Designing a minibinder for a Panagrolaimus J domain-containing protein

The target is a J domain-containing protein from Panagrolaimus, possibly one domain of it.

Target sequence: MRNFRKSETETKFSANPERNGRNGAIRSYGTAKFACWKCGSDSVKKPEIICSSCKIIQPIHQGLSYFDYFNMKHDFVIDQNELKKKFRQIQTAVHPDKYGLHDEKIQKMADDHSSFANHAYKTLSDTRQRALYMLEISNIGASSPDPELAMQMMELNEEIEENDDAEELKKKLKEIEEHINDIVHKMSSHFEEGKSEEAKKDLDRLRFFDRTKKLILKKLQ

Starting binder sequence: MSEEEYHAKFLKFVETDEILKKFFKKHPGKRFSMEIITKIVGLAMTGKDEELLKYLEEVIKNI

The predicted pose of the binder on its target:
Amino acid sequence: MRNFRKSETETKFSANPERNGRNGAIRSYGTAKFACWKCGSDSVKKPEIICSSCKIIQPIHQGLSYFDYFNMKHDFVIDQNELKKKFRQIQTAVHPDKYGLHDEKIQKMADDHSSFANHAYKTLSDTRQRALYMLEISNIGASSPDPELAMQMMELNEEIEENDDAEELKKKLKEIEEHINDIVHKMSSHFEEGKSEEAKKDLDRLRFFDRTKKLILKKLQ
Amino acid sequence: MSEEEYHAKFLKFVETDEILKKFFKKHPGKRFSMEIITKIVGLAMTGKDEELLKYLEEVIKNI
Repeated sequence: MRNFRKSETETKFSANPERNGRNGAIRSYGTAKFACWKCGSDSVKKPEIICSSCKIIQPIHQGLSYFDYFNMKHDFVIDQNELKKKFRQIQTAVHPDKYGLHDEKIQKMADDHSSFANHAYKTLSDTRQRALYMLEISNIGASSPDPELAMQMMELNEEIEENDDAEELKKKLKEIEEHINDIVHKMSSHFEEGKSEEAKKDLDRLRFFDRTKKLILKKLQ
Repeated sequence: MSEEEYHAKFLKFVETDEILKKFFKKHPGKRFSMEIITKIVGLAMTGKDEELLKYLEEVIKNI
């Protein structure tokens, strides 16, 4: 059980604490300026990756979410094809191969964008990673469950630990998979309706049932 | 649910988790508030082993 959790310690080459510096919705420092670092052209609407006036690559703006980076709505339900298309467009524009003869500042911007785009795409394209990310940028954090949920967690864990009947465990596994599917649907609705506390509880239930599913699969080996 | 029922269920849960089992071997006889137990269970059951270890160390330091 503990070994599968060690893979959460990731190596990062982006030096930016992306969530803290890129959450525009969470940071309260007032209006952000999106002027091009080279020509000074000002976009008051949103930051550009490539300046529309002078075509120079821009640094990654602090305070942007991954949704902002891809110019997509902050929604849990996403169009995967739209995300993939936008990811490919960005990679074409910032791929380090296009900047090999530029100075180190520009090469670093390209490398940073390519790494950030890859991480952002991986995060948003995976349903569970996207849910975790949205809770982090909404400043909800991982909640402690309430005592009633914690009791349910302990009771289900006991039921599985004490059960050695493979057929009963397979039946329980199917029930848990149905709960997971239901939670994903509920979480989608709660995010769309702006129900942050309900979405937070849904995510905690999702983590719990996913772990419980893995526990059953391990017992069935 | 009663606080005693909650704590009894927690003690059974502890025996199913290797991190908690080792911790309570090193710190026998510790009794925690429902608030602390609830957070321990939440961290353990959502697979947050590093955060769980940090929290357990913090709890012992403050007792």

All structures and binding outcomes here are predicted from models of the target-binder complex, not measured.

Step 1. Versus the starting design, a binder with Tyr6 to Ile, Lys9 to Ala and Thr16 to Glu is predicted to bind worse. In its first helix, Tyr6 and Lys9 normally lie against target Met151 and Met154, Lys9 pairs with target Glu158, and Thr16 hydrogen-bonds to target Asn157. The variant cannot be placed reliably, so the cause is unclear.

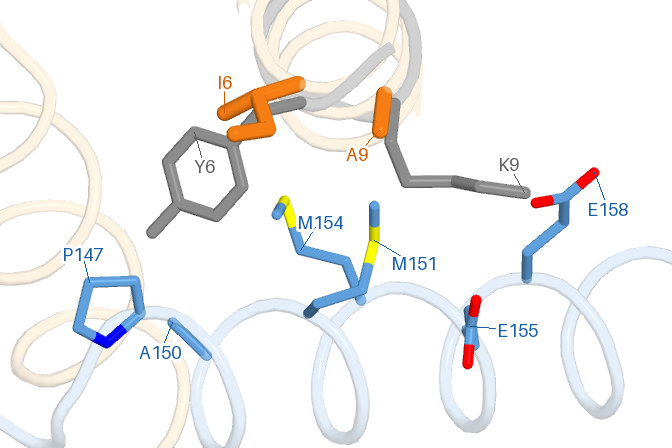
Lys9 to Ala and Tyr6 to Ile, overlaid on the earlier pose near target Met151, Met154 and Glu158, with old side chains gray, new ones orange and target residues blue. Dashes in these pictures mark polar contacts in a single prediction; the description keeps to bonds found in a majority of the models.

Step 2. For Phe10 to Leu, predicted binding is lower. The binder's ring rests on target Met154, which leucine only grazes. Contacts gained elsewhere apparently do not make up for the smaller side chain.

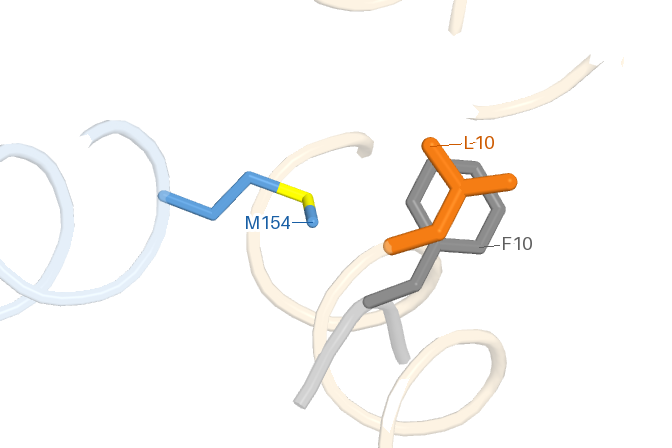
Phe10 to Leu beside target Met154.

Step 3. With Lys9 to Glu and Thr38 to Ile, computed affinity declines sharply, and no dependable pose emerges. Glutamate would face target Glu158 with a like charge, a plausible penalty. However, the third helix also changes where Thr38 meets target Pro145, Asp146 and Ala150.

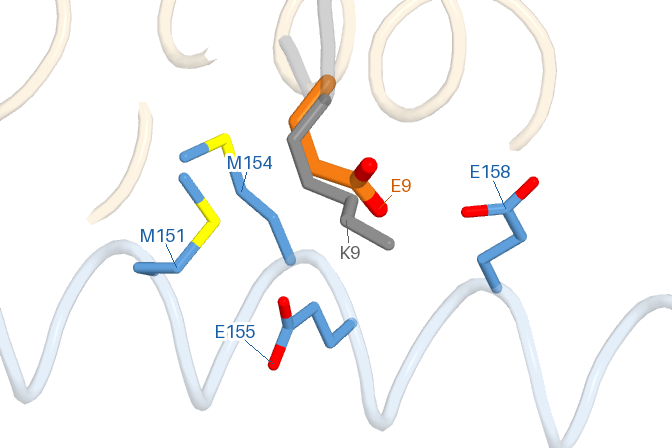
Lys9 to Glu near target Glu155 and Glu158.

Step 4. The modelled effect of Phe10 to Leu, Lys12 to Met and Thr38 to Pro is unfavorable, and the pose is uncertain. The leucine already fares poorly alone, methionine cannot keep Lys12's salt bridge to target Glu158, and proline may disturb the third helix.

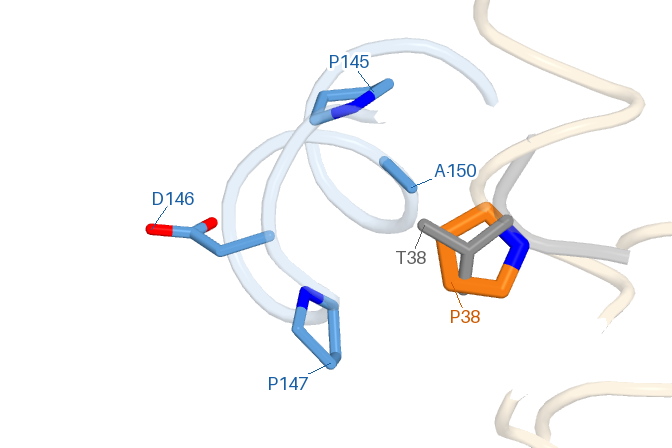
Thr38 to Pro near target Pro145, Asp146 and Ala150.

Step 5. Versus the starting design, Met1 to Trp, Gly42 to Trp and Thr46 to Ser are together predicted to bind better. Gly42 hardly reaches the target, whereas Trp42 covers its Ser144–Asp146 loop, Leu149, Asp204 and Phe208. Trp1 adds a hydrogen bond to target Glu148, while Ser46 eases away from target Arg207. The added buried surface may explain the gain, though no edit is isolated. This becomes the working design.

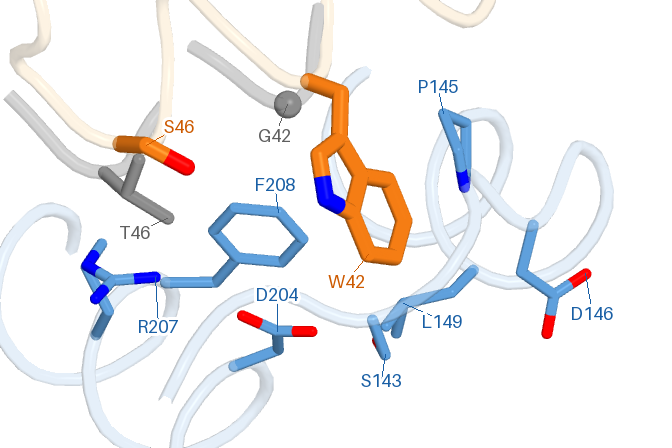
Gly42 to Trp and Thr46 to Ser near target Pro145, Asp146, Arg207 and Phe208.

Step 6. For Phe13 to Trp with Met45 to Ile, predicted binding is steady. Trp13 retains contact with target Met154 and Asn157 and also touches Met153 and Arg211. Ile45 trades target Phe208 for Arg207, and binder Thr16 loses its hydrogen bond to target Asn157. Gains and losses may cancel, and neither edit is kept.

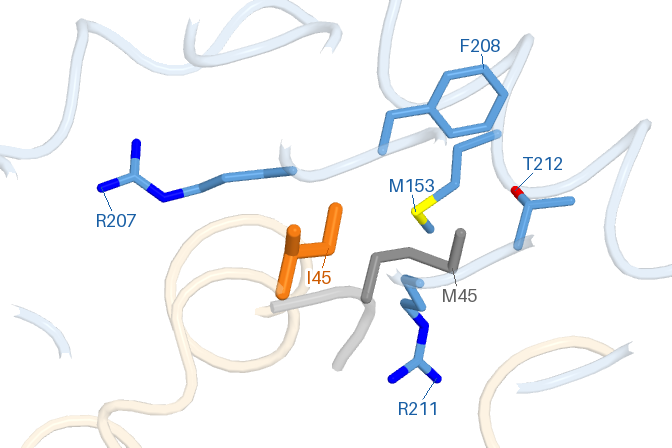
Met45 to Ile near target Met153, Arg207, Phe208 and Arg211.

Step 7. With Trp1 to Tyr and Lys48 to Ile, computed affinity is on par with the working design. Tyr1 stays on target Met151 and hydrogen-bonds to the backbone of Pro147 instead of to Glu148. Ile48 removes a positive charge near target Arg207 but finds no lasting partner. The working design stands.

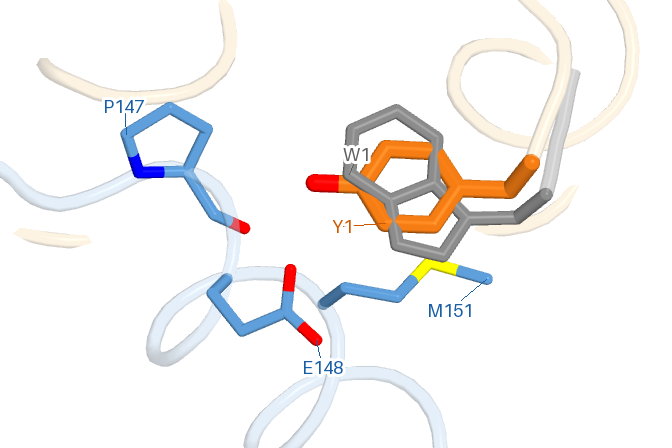
Trp1 to Tyr near target Pro147, Glu148 and Met151, with the old binder overlaid on the new pose.

Step 8. The modelled effect of Tyr6 to Ala, Lys9 to Ile and Asp17 to Ala is strongly unfavorable, leaving no trustworthy pose. The edits remove a ring from the target's methionines and two salt bridges, Lys9 to target Glu158 and Asp17 to target Arg211. Their separate costs are unknown.

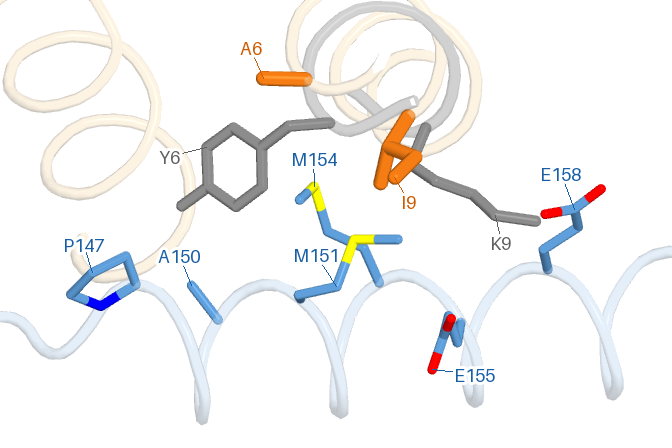
Lys9 to Ile and Tyr6 to Ala, overlaid on the earlier pose near target Met151, Met154 and Glu158.

Step 9. Versus the working design, Lys9 to Ile with Met45 to Gln is predicted to bind about equally well and is not kept. Ile9 preserves lysine's packing against target Met151, Met154, Glu155 and Glu158 without the salt bridge, while Gln45 retains only target Phe208. That bridge therefore seems dispensable here, which shifts suspicion in step 8 toward the alanines.

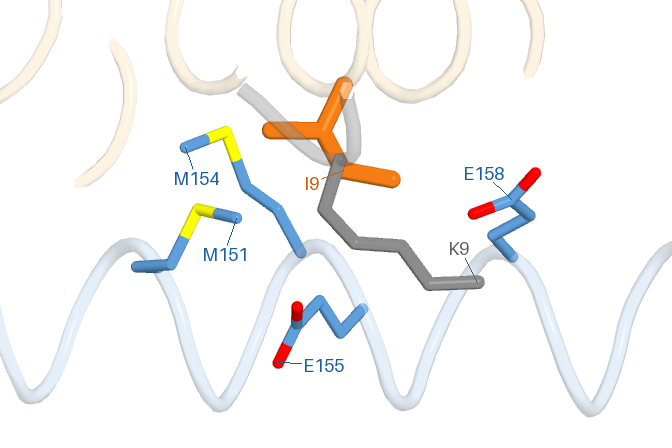
Lys9 to Ile against target Met151, Met154, Glu155 and Glu158.

Step 10. For Phe10 to Met, Lys12 to Gln and Thr38 to Lys, predicted binding is much lower. Glutamine gives up Lys12's salt bridges to target Glu158 and Glu162, position 10 loses its ring, and a long, charged side chain replaces Thr38 beside the target's Pro145–Pro147 stretch. Without a credible pose, any of these could be responsible.

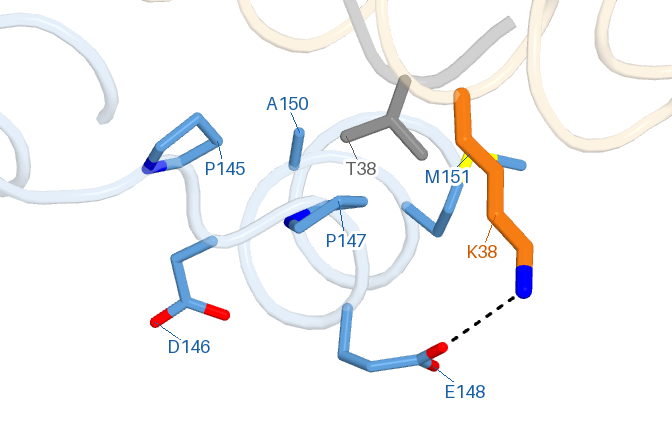
Thr38 to Lys near target Pro145, Asp146 and Pro147.

Step 11. With Tyr6 to Arg and Trp42 to Tyr, computed affinity is level with the working design, which stays. Tyr42 covers less surface but keeps target Pro145, Asp146 and Asp204, and hydrogen-bonds to the Asp146 backbone. Arg6 makes no stable contact. The pose shifts and binder Trp1 moves onto target Met154 and Glu155, perhaps compensating for the loss of Tyr6.

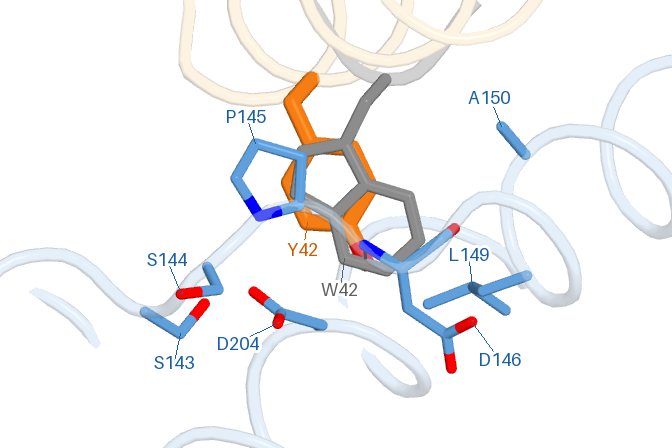
Trp42 to Tyr near target Pro145, Asp146 and Asp204.

Step 12. The modelled effect of Lys9 to Asn, Thr16 to Asn and Trp42 to Lys is very unfavorable, and the binder has no clear placement. Losing the ring against the target's loop may matter, since tyrosine is tolerated there. The other edits also alter contacts with target Glu158 and Asn157, so the blame cannot be assigned.

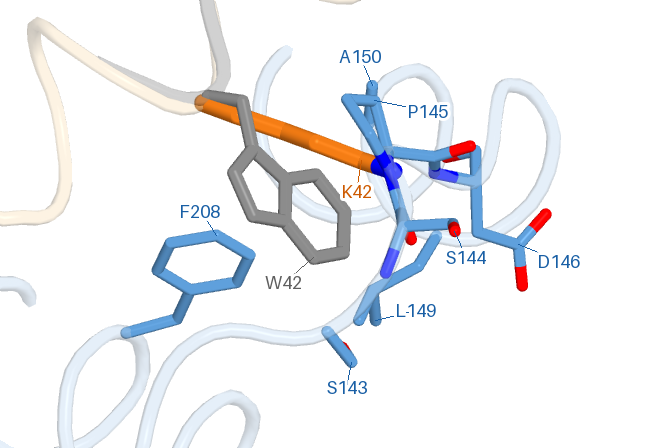
Trp42 to Lys, overlaid on the earlier pose near target Pro145, Asp146, Leu149 and Phe208.

Step 13. Versus the working design, Glu5 to Leu, Lys9 to Ile and Phe10 to Glu are together predicted to bind far worse, with no reliable pose. Ile9 is tolerated in step 9, and Glu5 only brushes target Met151. The likeliest cause is a charge replacing Phe10, although its contact with target Met154 is by now light. The ring may also support the binder's own fold.

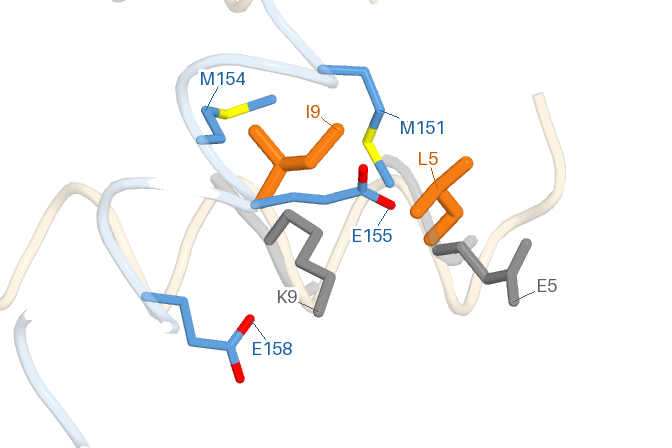
Lys9 to Ile and Glu5 to Leu, overlaid on the earlier pose near target Met151, Met154 and Glu158.

Step 14. For Thr38 to Asn, predicted binding is higher, and the edit joins the working design. Asn38 leaves target Pro145 and Asp146, keeps Pro147 and reaches Ala150. Binder Trp1 moves from target Pro147 and Glu148 to Met154 and Glu155, and binder Lys12 gains a hydrogen bond involving the backbone with target Asn157. Asparagine shows no hydrogen bond of its own to the target, so the benefit may lie in how the whole binder settles.

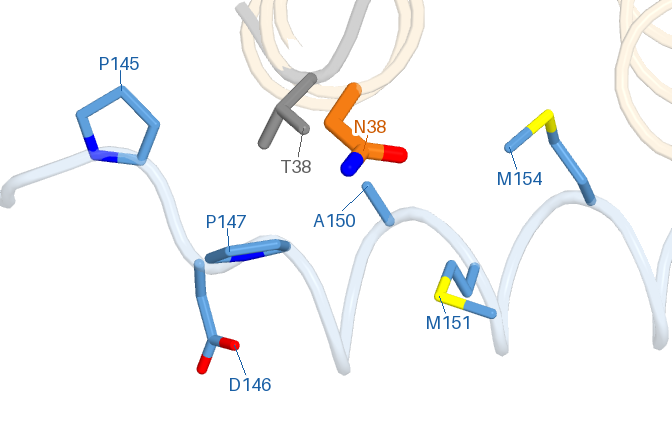
Thr38 to Asn near target Pro145, Asp146, Pro147 and Ala150.

Step 15. With Phe13 to Met and Ala44 to Gln, computed affinity declines relative to the working design. Phe13 spans target Met153, Met154, Asn157 and Arg211, whereas Met13 keeps only Met154, and the pose shifts. Position 44 retains its backbone hydrogen bond with target Arg211, making the missing ring the likelier cause.

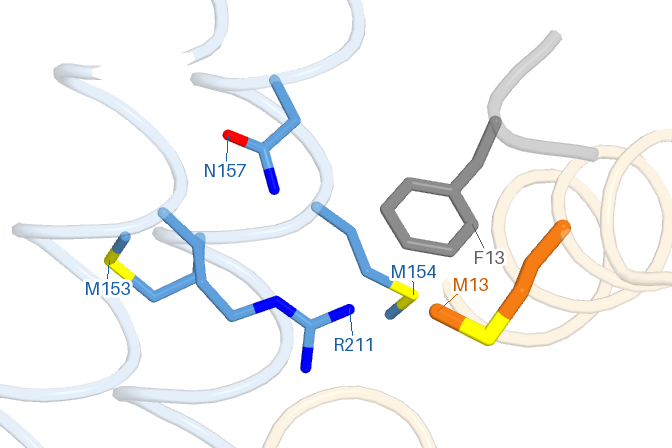
Phe13 to Met near target Met153, Met154, Asn157 and Arg211.

Step 16. The modelled effect of Phe13 to Leu is unfavorable. Leucine holds target Met153, Met154 and Asn157 but misses Arg211, and binder Trp42 slips off target Leu149. Both phenylalanine and tryptophan reach Arg211, suggesting that this site wants a broad aromatic face as well as hydrophobicity.

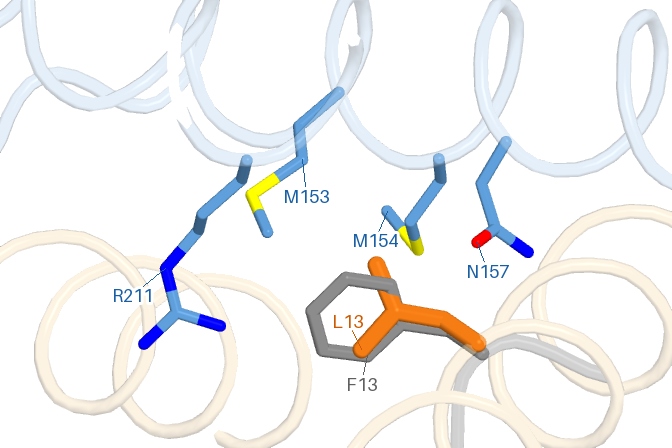
Phe13 to Leu near target Met153, Met154, Asn157 and Arg211.

Step 17. Versus the working design, Lys39 to Ile with Met45 to Gly is predicted to bind better, and both edits are kept. Ile39 contacts target Pro145 as lysine did, but without the charge. Gly45 gives up packing on target Leu149, Met153 and Phe208 for a backbone-to-backbone hydrogen bond with Phe208, and binder Thr16 gains hydrogen bonds to target Arg211. Removing bulk may let the helices approach more closely, though the edits are not tested separately.

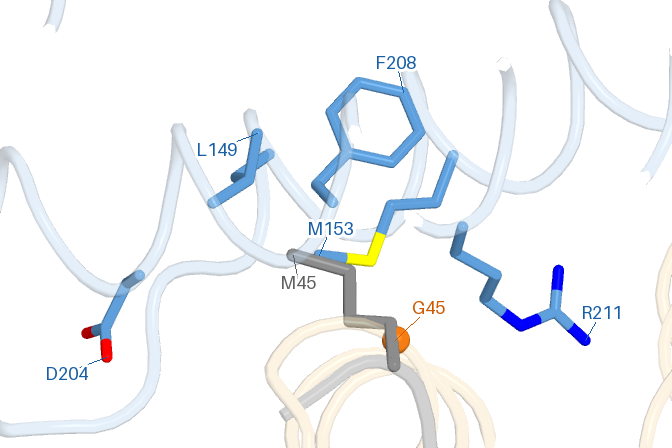
Met45 to Gly near target Leu149, Met153, Phe208 and Arg211.

This design is the best overall, with a confidently modelled interface and predicted binding far better than the start. It carries Met1 to Trp, Thr38 to Asn, Lys39 to Ile, Gly42 to Trp, Met45 to Gly and Thr46 to Ser.

Final binder sequence: WSEEEYHAKFLKFVETDEILKKFFKKHPGKRFSMEIINIIVWLAGSGKDEELLKYLEEVIKNI

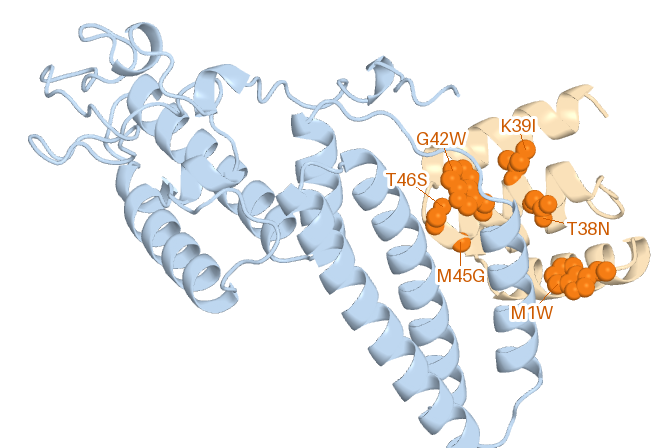
The final complex, with the target pale blue, the binder pale orange and side chains that differ from the start as orange spheres.

The predictions favor a binder that covers the target's Met151, Met153 and Met154 with hydrophobic side chains, here Trp1, Tyr6, Phe13, Ile37 and Val41. They favor aromatic rings at binder positions 10 and 13, and at 42 against the target's Ser143–Asp146 loop. Asparagine suits binder position 38, and glycine at 45 does well alongside isoleucine at 39. Around this core, binder Lys12 pairs with target Glu158 and Glu162, Asp17 with target Arg211, and Thr16 hydrogen-bonds to target Asn157 and Arg211, although none of the three is tested alone. Binder positions 1, 9 and 45 accept some variety.

The clearest thing to avoid is shrinking Phe10 or Phe13 to leucine. On weaker evidence from combined edits, the predictions also disfavor negative charge at binder positions 9 and 10, lysine at 38 or 42, and replacing Thr16 or Asp17.